# Nanobody substitutions against an FeS cluster biogenesis protein

The target is an FeS cluster biogenesis domain-containing protein from Eubacteriales.

Target sequence: MLKVDIAPEAARYIQSKGGEIIIFRGTLSGCCGGTLPSPDMELGHPRRPLDNYSVENRTGITLYIDNELSAYNGRAEVTLGKNLWWSSLSFKYYED

Starting nanobody, numbered sequentially: QVQLQESGGGLVQAGGSLRLSCAASGSTSDTDAMGWYRQAPGKEREFVAAIEWDGELYYADSVKGRFTISRDNAKNTVYLQMNSLKPEDTAVYYCAVALGVLNPRFYWGQGTQVTVSS

Predicted structure:
């Protein structure tokens, strides 16, 4: 089962944006000429019916994990990076 | 997409004041970082001031104590109050937005001219 870890500052940022995130099957652009399926994240409420998702609740955050990700057993890290005067979410998936 | 519209530039005498406004329209700007850059003729675009998603403020050393950035989230608008203006502040002022999503993008306005005469 995919494990999702959200760093405290990323959590506060997500809460400020409405507190809903979607974990879905995206693509990882690699060097060396290809893309690979990989878990990815976006903010907001799902457009598809909710029975397509496993729902996890955290303090002030609802995670909608697409059931397409049932084969993934690694760890996802959600962090908030800072560059001078602005911040951005970072999502990284690790197979171990 | 985000569209940015600056206003409030003009000609002012040294020691005077101007207030710049930048209204953001499009998908989202009320929780994103917003700020100002400027570019004088023959110089590179330089950072002036910004306000982060949580309200944290940033200023270039050259404008600290003279310029004040503020934000009206209901109007998706950032303001730059410029006091004690000097001829060296003469530049085109650009509004900027940094979206705090994965792989963020910067969006720039068209710029507004500020000219400070001595």
């Amino acid at each position: 089962m995919l494990k999702v870890d959200i760093a405290p500052e990323a959590a506060r940022y997500i809460q400020s944006k409405g507190g809903e995130i979607i974990i879905f099957r995206g693509t990882l652009s690699g060097c060396c000429g290809g893309t690979l399926p990989s878990p990815d994240m976006e903010l907001g409420h799902p457009r598809r019916p909710l029975d397509n998702y496993s729902v996890e609740n955290r303090t002030g955050i609802t995670l909608y994990i697409d059931n397409e990700l049932s084969a993934y057993n690694g760890r996802a890290e959600v962090t908030l990076g800072k560059n001078l005067w602005w911040s951005s979410l970072s999502f990284k998936y690790y197979e171990d | 997409q985000v569209q940015l519209q600056e206003s409030g530039g003009g000609l002012v005498q040294a020691g005077g004041s101007l207030r710049l406004s930048c209204a953001a329209s499009g998908s989202t700007s009320d929780t994103d970082a917003m700020g100002w850059y400027r570019q004088a003729p023959g110089k590179e675009r330089e950072f002036v001031a910004a306000i982060e998603w949580d309200g944290e403020l940033y200023y270039a050393d050259s404008v600290k104590g003279r310029f004040t950035i503020s934000r009206d989230n209901a109007k998706n608008t950032v303001y730059l109050q410029m006091n004690s203006l000097k001829p060296e502040d003469t530049a085109v002022y650009y509004c900027a937005v940094a979206l705090g999503v994965l792989n963020p993008r910067f969006y720039w306005g068209q710029g507004t001219q500020v000219t400070v005469s001595s």

All structures and changes in binding described here come from computation, not from measurement.

1. What does G100R do to the starting design, the first parent, where this CDR3 glycine hydrogen-bonds through its backbone to the target's Y13? The candidate comes out far behind in the prediction and cannot be placed reliably on the target. Arginine may be too large for this spot, or the loop may need glycine's flexibility.

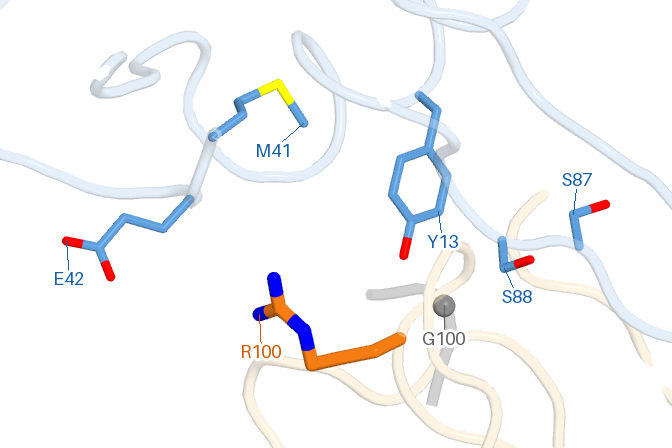
G100R is overlaid on the parent's pose near target Y13, M41 and S88, with old side chains gray, new ones orange and target residues blue. The close-ups each come from a single predicted structure, whose polar contacts are dashed; the text goes by what most predictions agree on, which may be fewer bonds.

2. How do T31N, A50L, E52D and Y58R fare together? In CDR1, T31 hydrogen-bonds to target K17. In CDR2, A50 and Y58 lie against target W85, Y58 also bonds to K82, and E52 contacts W86 and bonds to S87. The set is predicted to be damaging, and its binding geometry is uncertain. Crowding by leucine, or arginine's charge near K82, could contribute, but neither is isolated here.

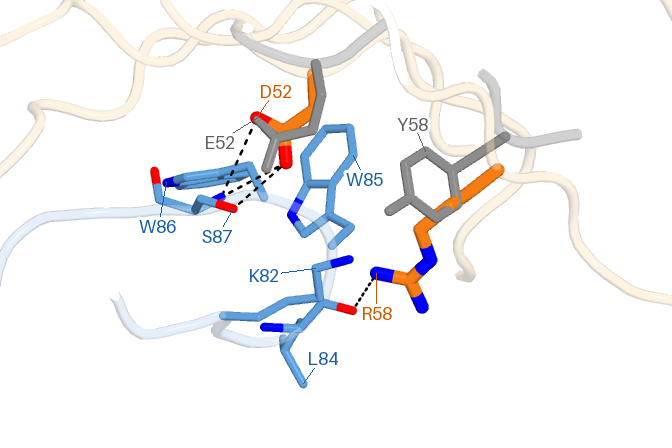
E52D and Y58R are shown with target K82, W85, W86 and S87.

3. What follows from V101A, at a CDR3 valine that only grazes target Y13, S88 and L89? This candidate comes out ahead in the prediction and becomes the parent. Alanine nestles against target Y13 and L43 and forms a backbone-to-backbone hydrogen bond with L89, although binder L102 loses contact with target S90. The smaller side chain probably lets the loop approach the target's strand closely enough to pair with it.

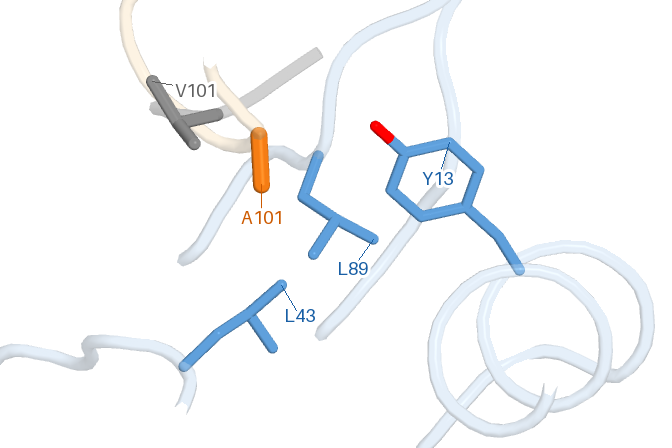
V101A is shown with target Y13, L43 and L89.

4. What happens with G35E, E52Y and L102V? G35 in CDR1 just brushes target W85, E52 contacts W85 and W86 while bonding to S87, and L102 in CDR3 rests on M41 and L89. Predicted binding falls far behind the parent's, with no dependable pose. A charge beside the target's tryptophan, loss of the carboxylate facing S87 and a shorter hydrophobic side chain are all plausible costs.

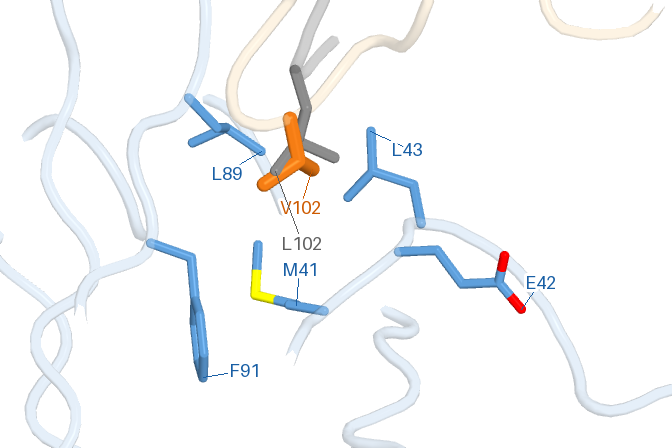
L102V is shown with target M41, E42, L43, L89 and F91.

5. Where do D32R, A96L and F106L leave the design? D32 in CDR1 makes a salt bridge with target K17 and touches and hydrogen-bonds to Y13. In CDR3, A96 meets target W85, and F106 meets both W85 and W86. The combination is predicted to be severely damaging, and no trustworthy complex emerges. Arginine may repel K17, while the leucines may fit poorly around the tryptophans.

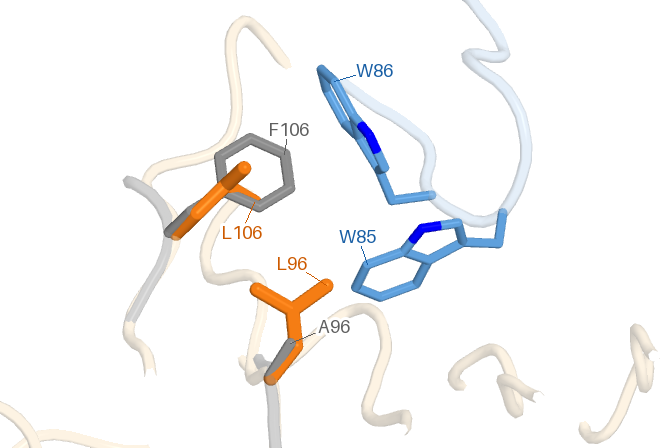
F106L and A96L are overlaid on the parent's pose beside target W85 and W86.

6. What about D32K alone, at the same aspartate that engages target K17 and Y13? It comes out far behind in the prediction, and its placement is unresolved. This single substitution replaces an attractive charge pair with lysine facing lysine, so repulsion is the likely cause. The same charge reversal could account for much of candidate 5's result.

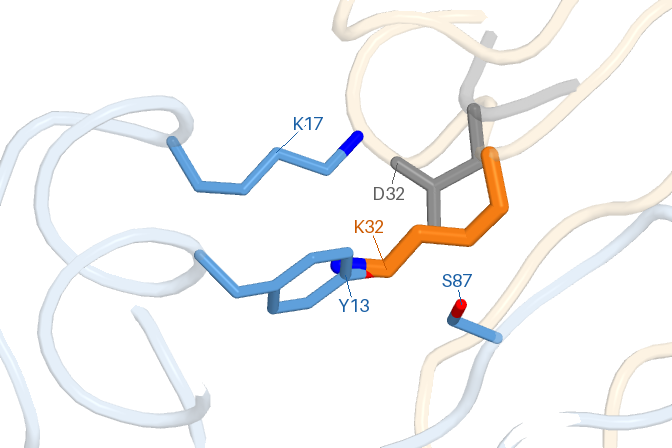
D32K is overlaid on the parent's pose near target Y13, K17 and S87.

7. How does the prediction respond to T31G, D32E, M34V and A98V? In this parent's CDR1, T31 skims target K17, D32 engages K17 and Y13, and M34 skims W85. A98 in CDR3 contacts target W86. The set is predicted to be advantageous and is carried forward. E32 keeps the salt bridge without the Y13 contacts, V98 reaches both target tryptophans, and G31 and V34 remain marginal. Binder E52 loses its contact with W85. Valine may fill the space by the tryptophans better, though no substitution can be credited individually.

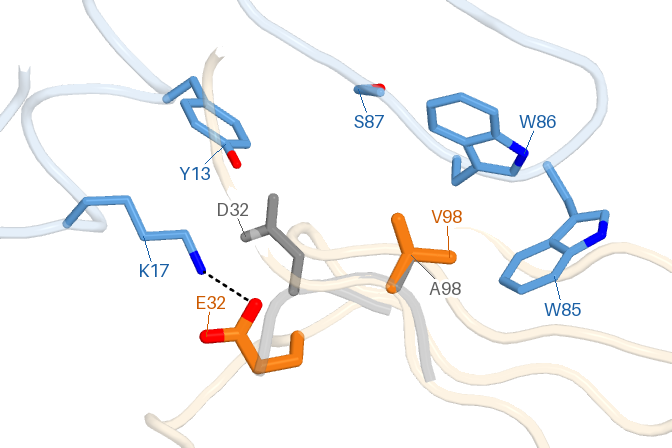
A98V and D32E are shown with target Y13, K17, W85, W86 and S87.

8. What comes of the CDR1 substitutions S29L, D30S and A33P? S29 and D30 have only glancing contact with target K17, while A33 sits against W85 and W86. The candidate moves ahead in the prediction and is the new parent. P33 retains both tryptophan contacts, and neither L29 nor S30 holds a consistent contact with the target. The contacts offer no clear explanation, although proline might stiffen the loop in a useful shape.

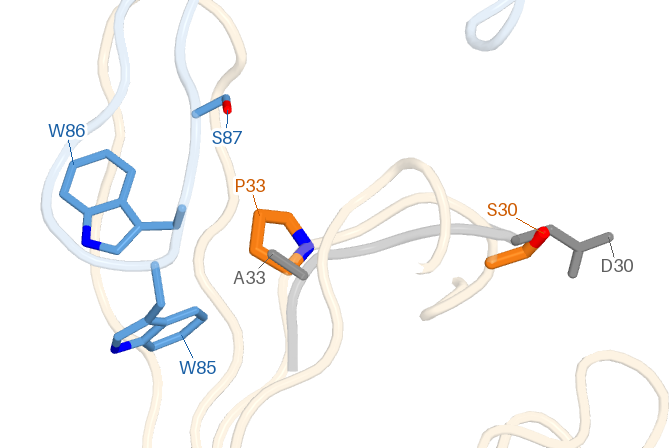
A33P and D30S are shown with target W85, W86 and S87.

9. Does G31Y matter, given that G31 now hydrogen-bonds through its backbone to target K17? It is predicted to be tolerated with no real gain, so the parent stays. Tyrosine keeps that bond and leans on target S16, while binder A101 adds contact with target L89. Because the bond uses the backbone, it can presumably survive a much larger side chain.

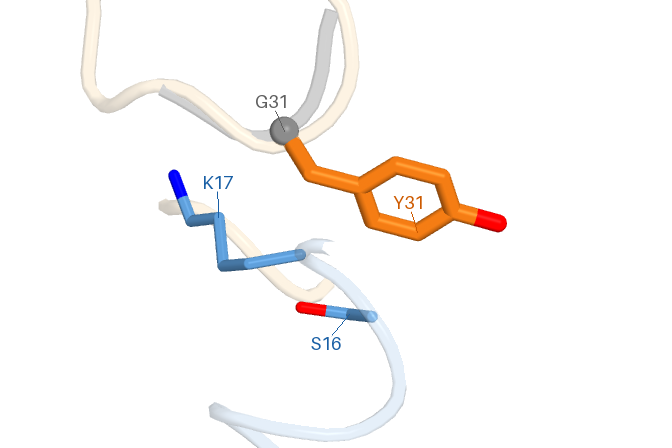
G31Y is shown with target S16 and K17.

10. What is the effect of E32D, E52D and A101S? E32 pairs with target K17, E52 lies along W85 to S87 and bonds to S87's side chain and backbone, and A101 contacts Y13, L43 and the L89 backbone. The candidate comes out level in the prediction and is not adopted. D32 keeps the salt bridge. D52 keeps the S87 bonds, loses W85 and gains a salt bridge with target K82. S101 preserves alanine's contacts and adds a hydrogen bond to Y13. These conservative substitutions seem to preserve what matters, and the extra polar bonds may only repay the cost of shedding water.

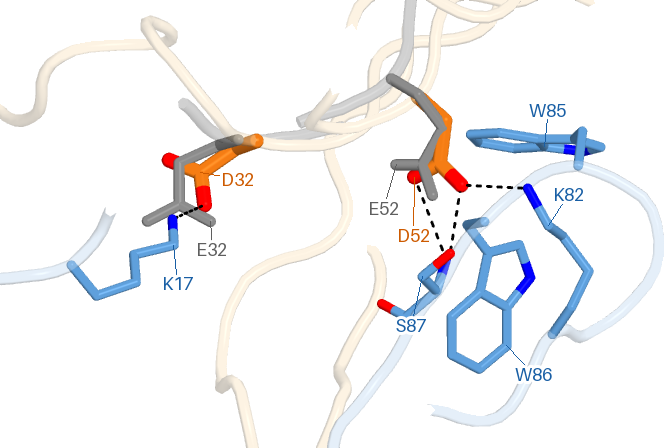
E52D and E32D are shown with target K17, K82, W85, W86 and S87.

11. How do E32V, E52P, Y58W and L102I compare with the parent? E32 pairs with target K17, E52 bonds to S87 beside the tryptophans, Y58 engages K82 and W85, and L102 covers M41, E42 and L89. Together they are predicted to be very damaging. V32 has no lasting contact, P52 only grazes W85, and W58 contacts L84 and W85 without bonding to K82. I102 keeps leucine's partners. Binder E56 loses its salt bridge with K82, while binder D54 gains one with target R12. Losing the polar links to K17, S87 and K82 probably outweighs the additions.

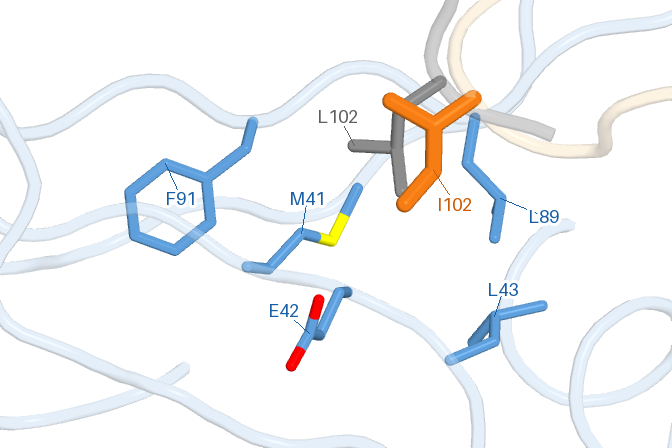
L102I is shown with target M41, E42, L43, L89 and F91.

12. What do G31E, G35S, Y58R and A101F bring? G31 bonds to target K17, G35 brushes W85, Y58 engages K82 and W85, and A101 lies by Y13, L43 and L89. The prediction puts this candidate far behind, with no credible docked arrangement. Phenylalanine may be too bulky where alanine and serine fit, and arginine may again repel K82, but the causes cannot be separated.

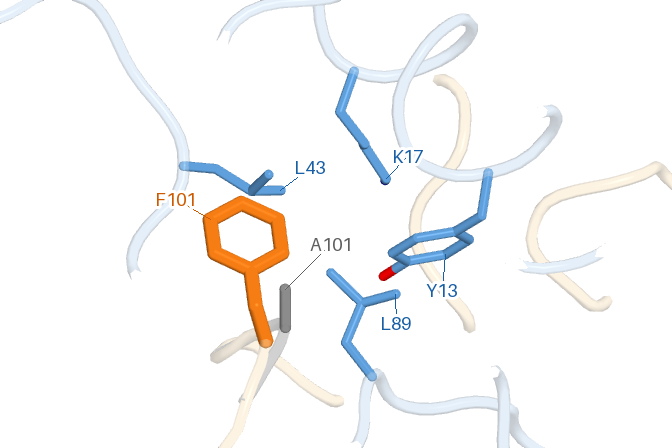
A101F is shown with target Y13, K17, L43 and L89.

13. What does A50L do by itself, at the CDR2 alanine that rests against target W85? It is predicted to be damaging. Leucine still contacts W85, but binder P33 and the framework residue Y37 lose their contacts with that tryptophan, including Y37's hydrogen bond. The larger side chain appears to push W85 out of its seat, which may also have affected candidate 2.

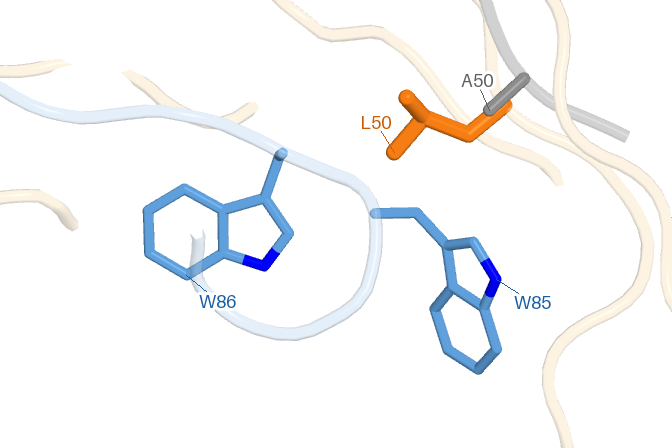
A50L is shown with target W85 and W86.

14. How does E56Y fare, at a CDR2 glutamate that forms a salt bridge with target K82? Predicted binding is essentially unchanged, and the parent is retained. Tyrosine makes no persistent contact with the target, so this salt bridge seems dispensable, perhaps because solvent weakens it.

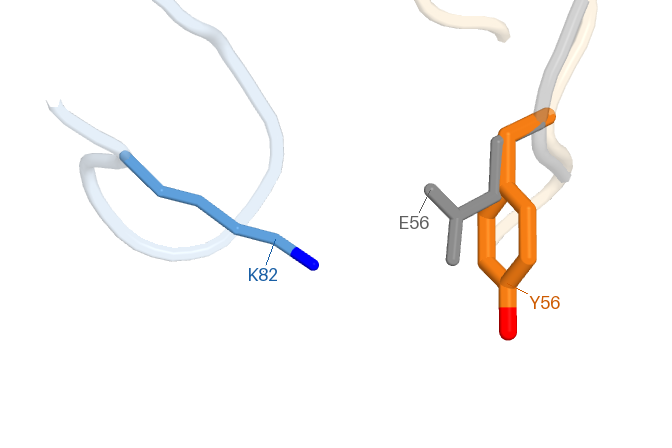
E56Y is shown with target K82.

15. What changes with L102F, where the leucine lies across target M41, E42 and L89? The substitution is predicted to be tolerated without advantage and is not kept. Phenylalanine meets the same residues, suggesting that this strand surface accepts either an aliphatic or an aromatic side chain.

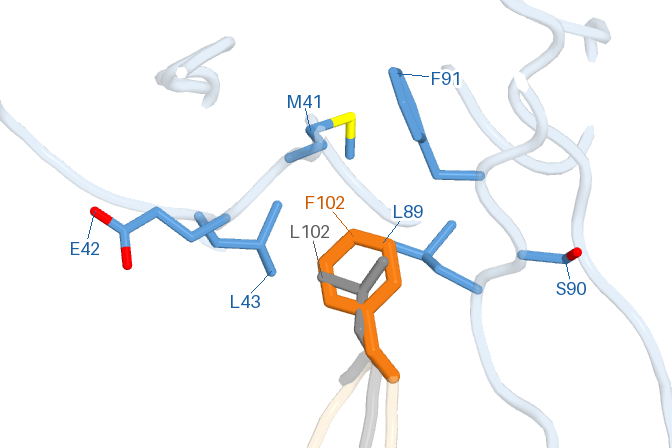
L102F is shown with target M41, E42, L89 and neighboring residues.

16. What happens when L102F is combined with G31D, G35Y and P104S? G31 bonds to target K17, G35 brushes W85, L102 covers M41, E42 and L89, and P104 in CDR3 sits against W86 and S88. The candidate lands far behind in the prediction, and its pose is uncertain. Since L102F alone is tolerated, suspicion falls on the others. Tyrosine could crowd W85, and serine gives up proline's rigidity and nonpolar ring.

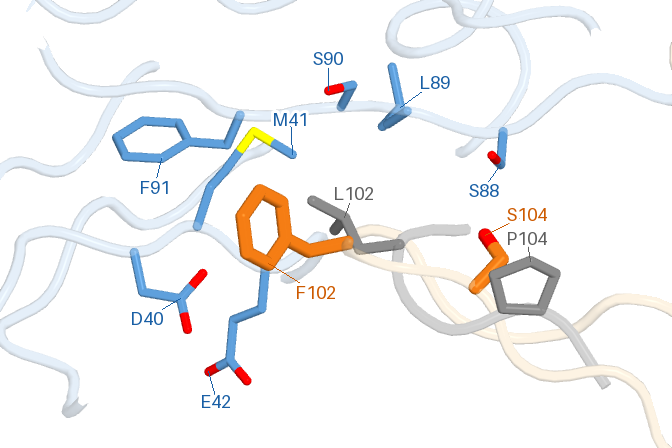
L102F and P104S are shown with target M41, E42, S88, L89 and neighboring residues.

The best design overall is candidate 8, which carries S29L, D30S, T31G, D32E, A33P, M34V, A98V and V101A. It comes out far ahead of the starting nanobody in the prediction, with a confidently modelled interface.

Final sequence: QVQLQESGGGLVQAGGSLRLSCAASGSTLSGEPVGWYRQAPGKEREFVAAIEWDGELYYADSVKGRFTISRDNAKNTVYLQMNSLKPEDTAVYYCAVVLGALNPRFYWGQGTQVTVSS

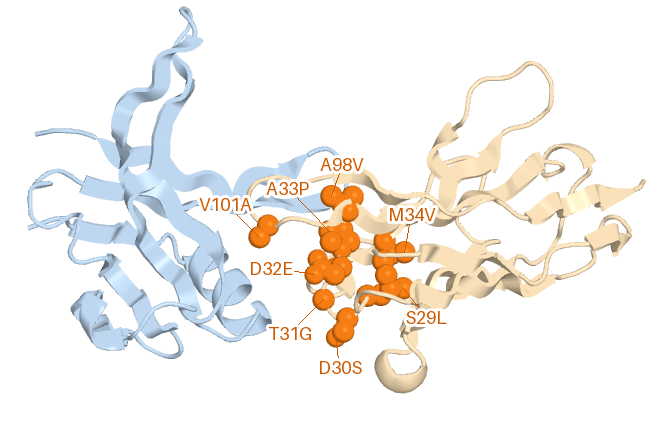
The final complex shows the target in pale blue, the binder in pale orange and the side chains that differ from the start as orange spheres.

The predictions favor a snug, largely nonpolar cradle for target W85 and W86, formed by binder P33, Y37, F47, A50, Y58, V98, P104 and F106. Alanine suits position 50 better than leucine. Every candidate that enlarges G35 falls far behind, though always with other substitutions present.

Along the target's helix, the predictions favor an acid at binder position 32, facing K17. Binder W53 covers target R12, Y13, S16 and L80, but is never varied. Either acid at binder position 52 can bond to target S87, and Y58 bonds to target K82, whereas E56's salt bridge appears optional.

In CDR3, the favored pattern is glycine at 100, a small residue at 101 that allows backbone pairing with target L89, and leucine or phenylalanine at 102 over target M41 and L89. The predictions argue against positive charge at 32, arginine at 100, crowding around W85, and giving up the polar links to K17, S87 and K82 together.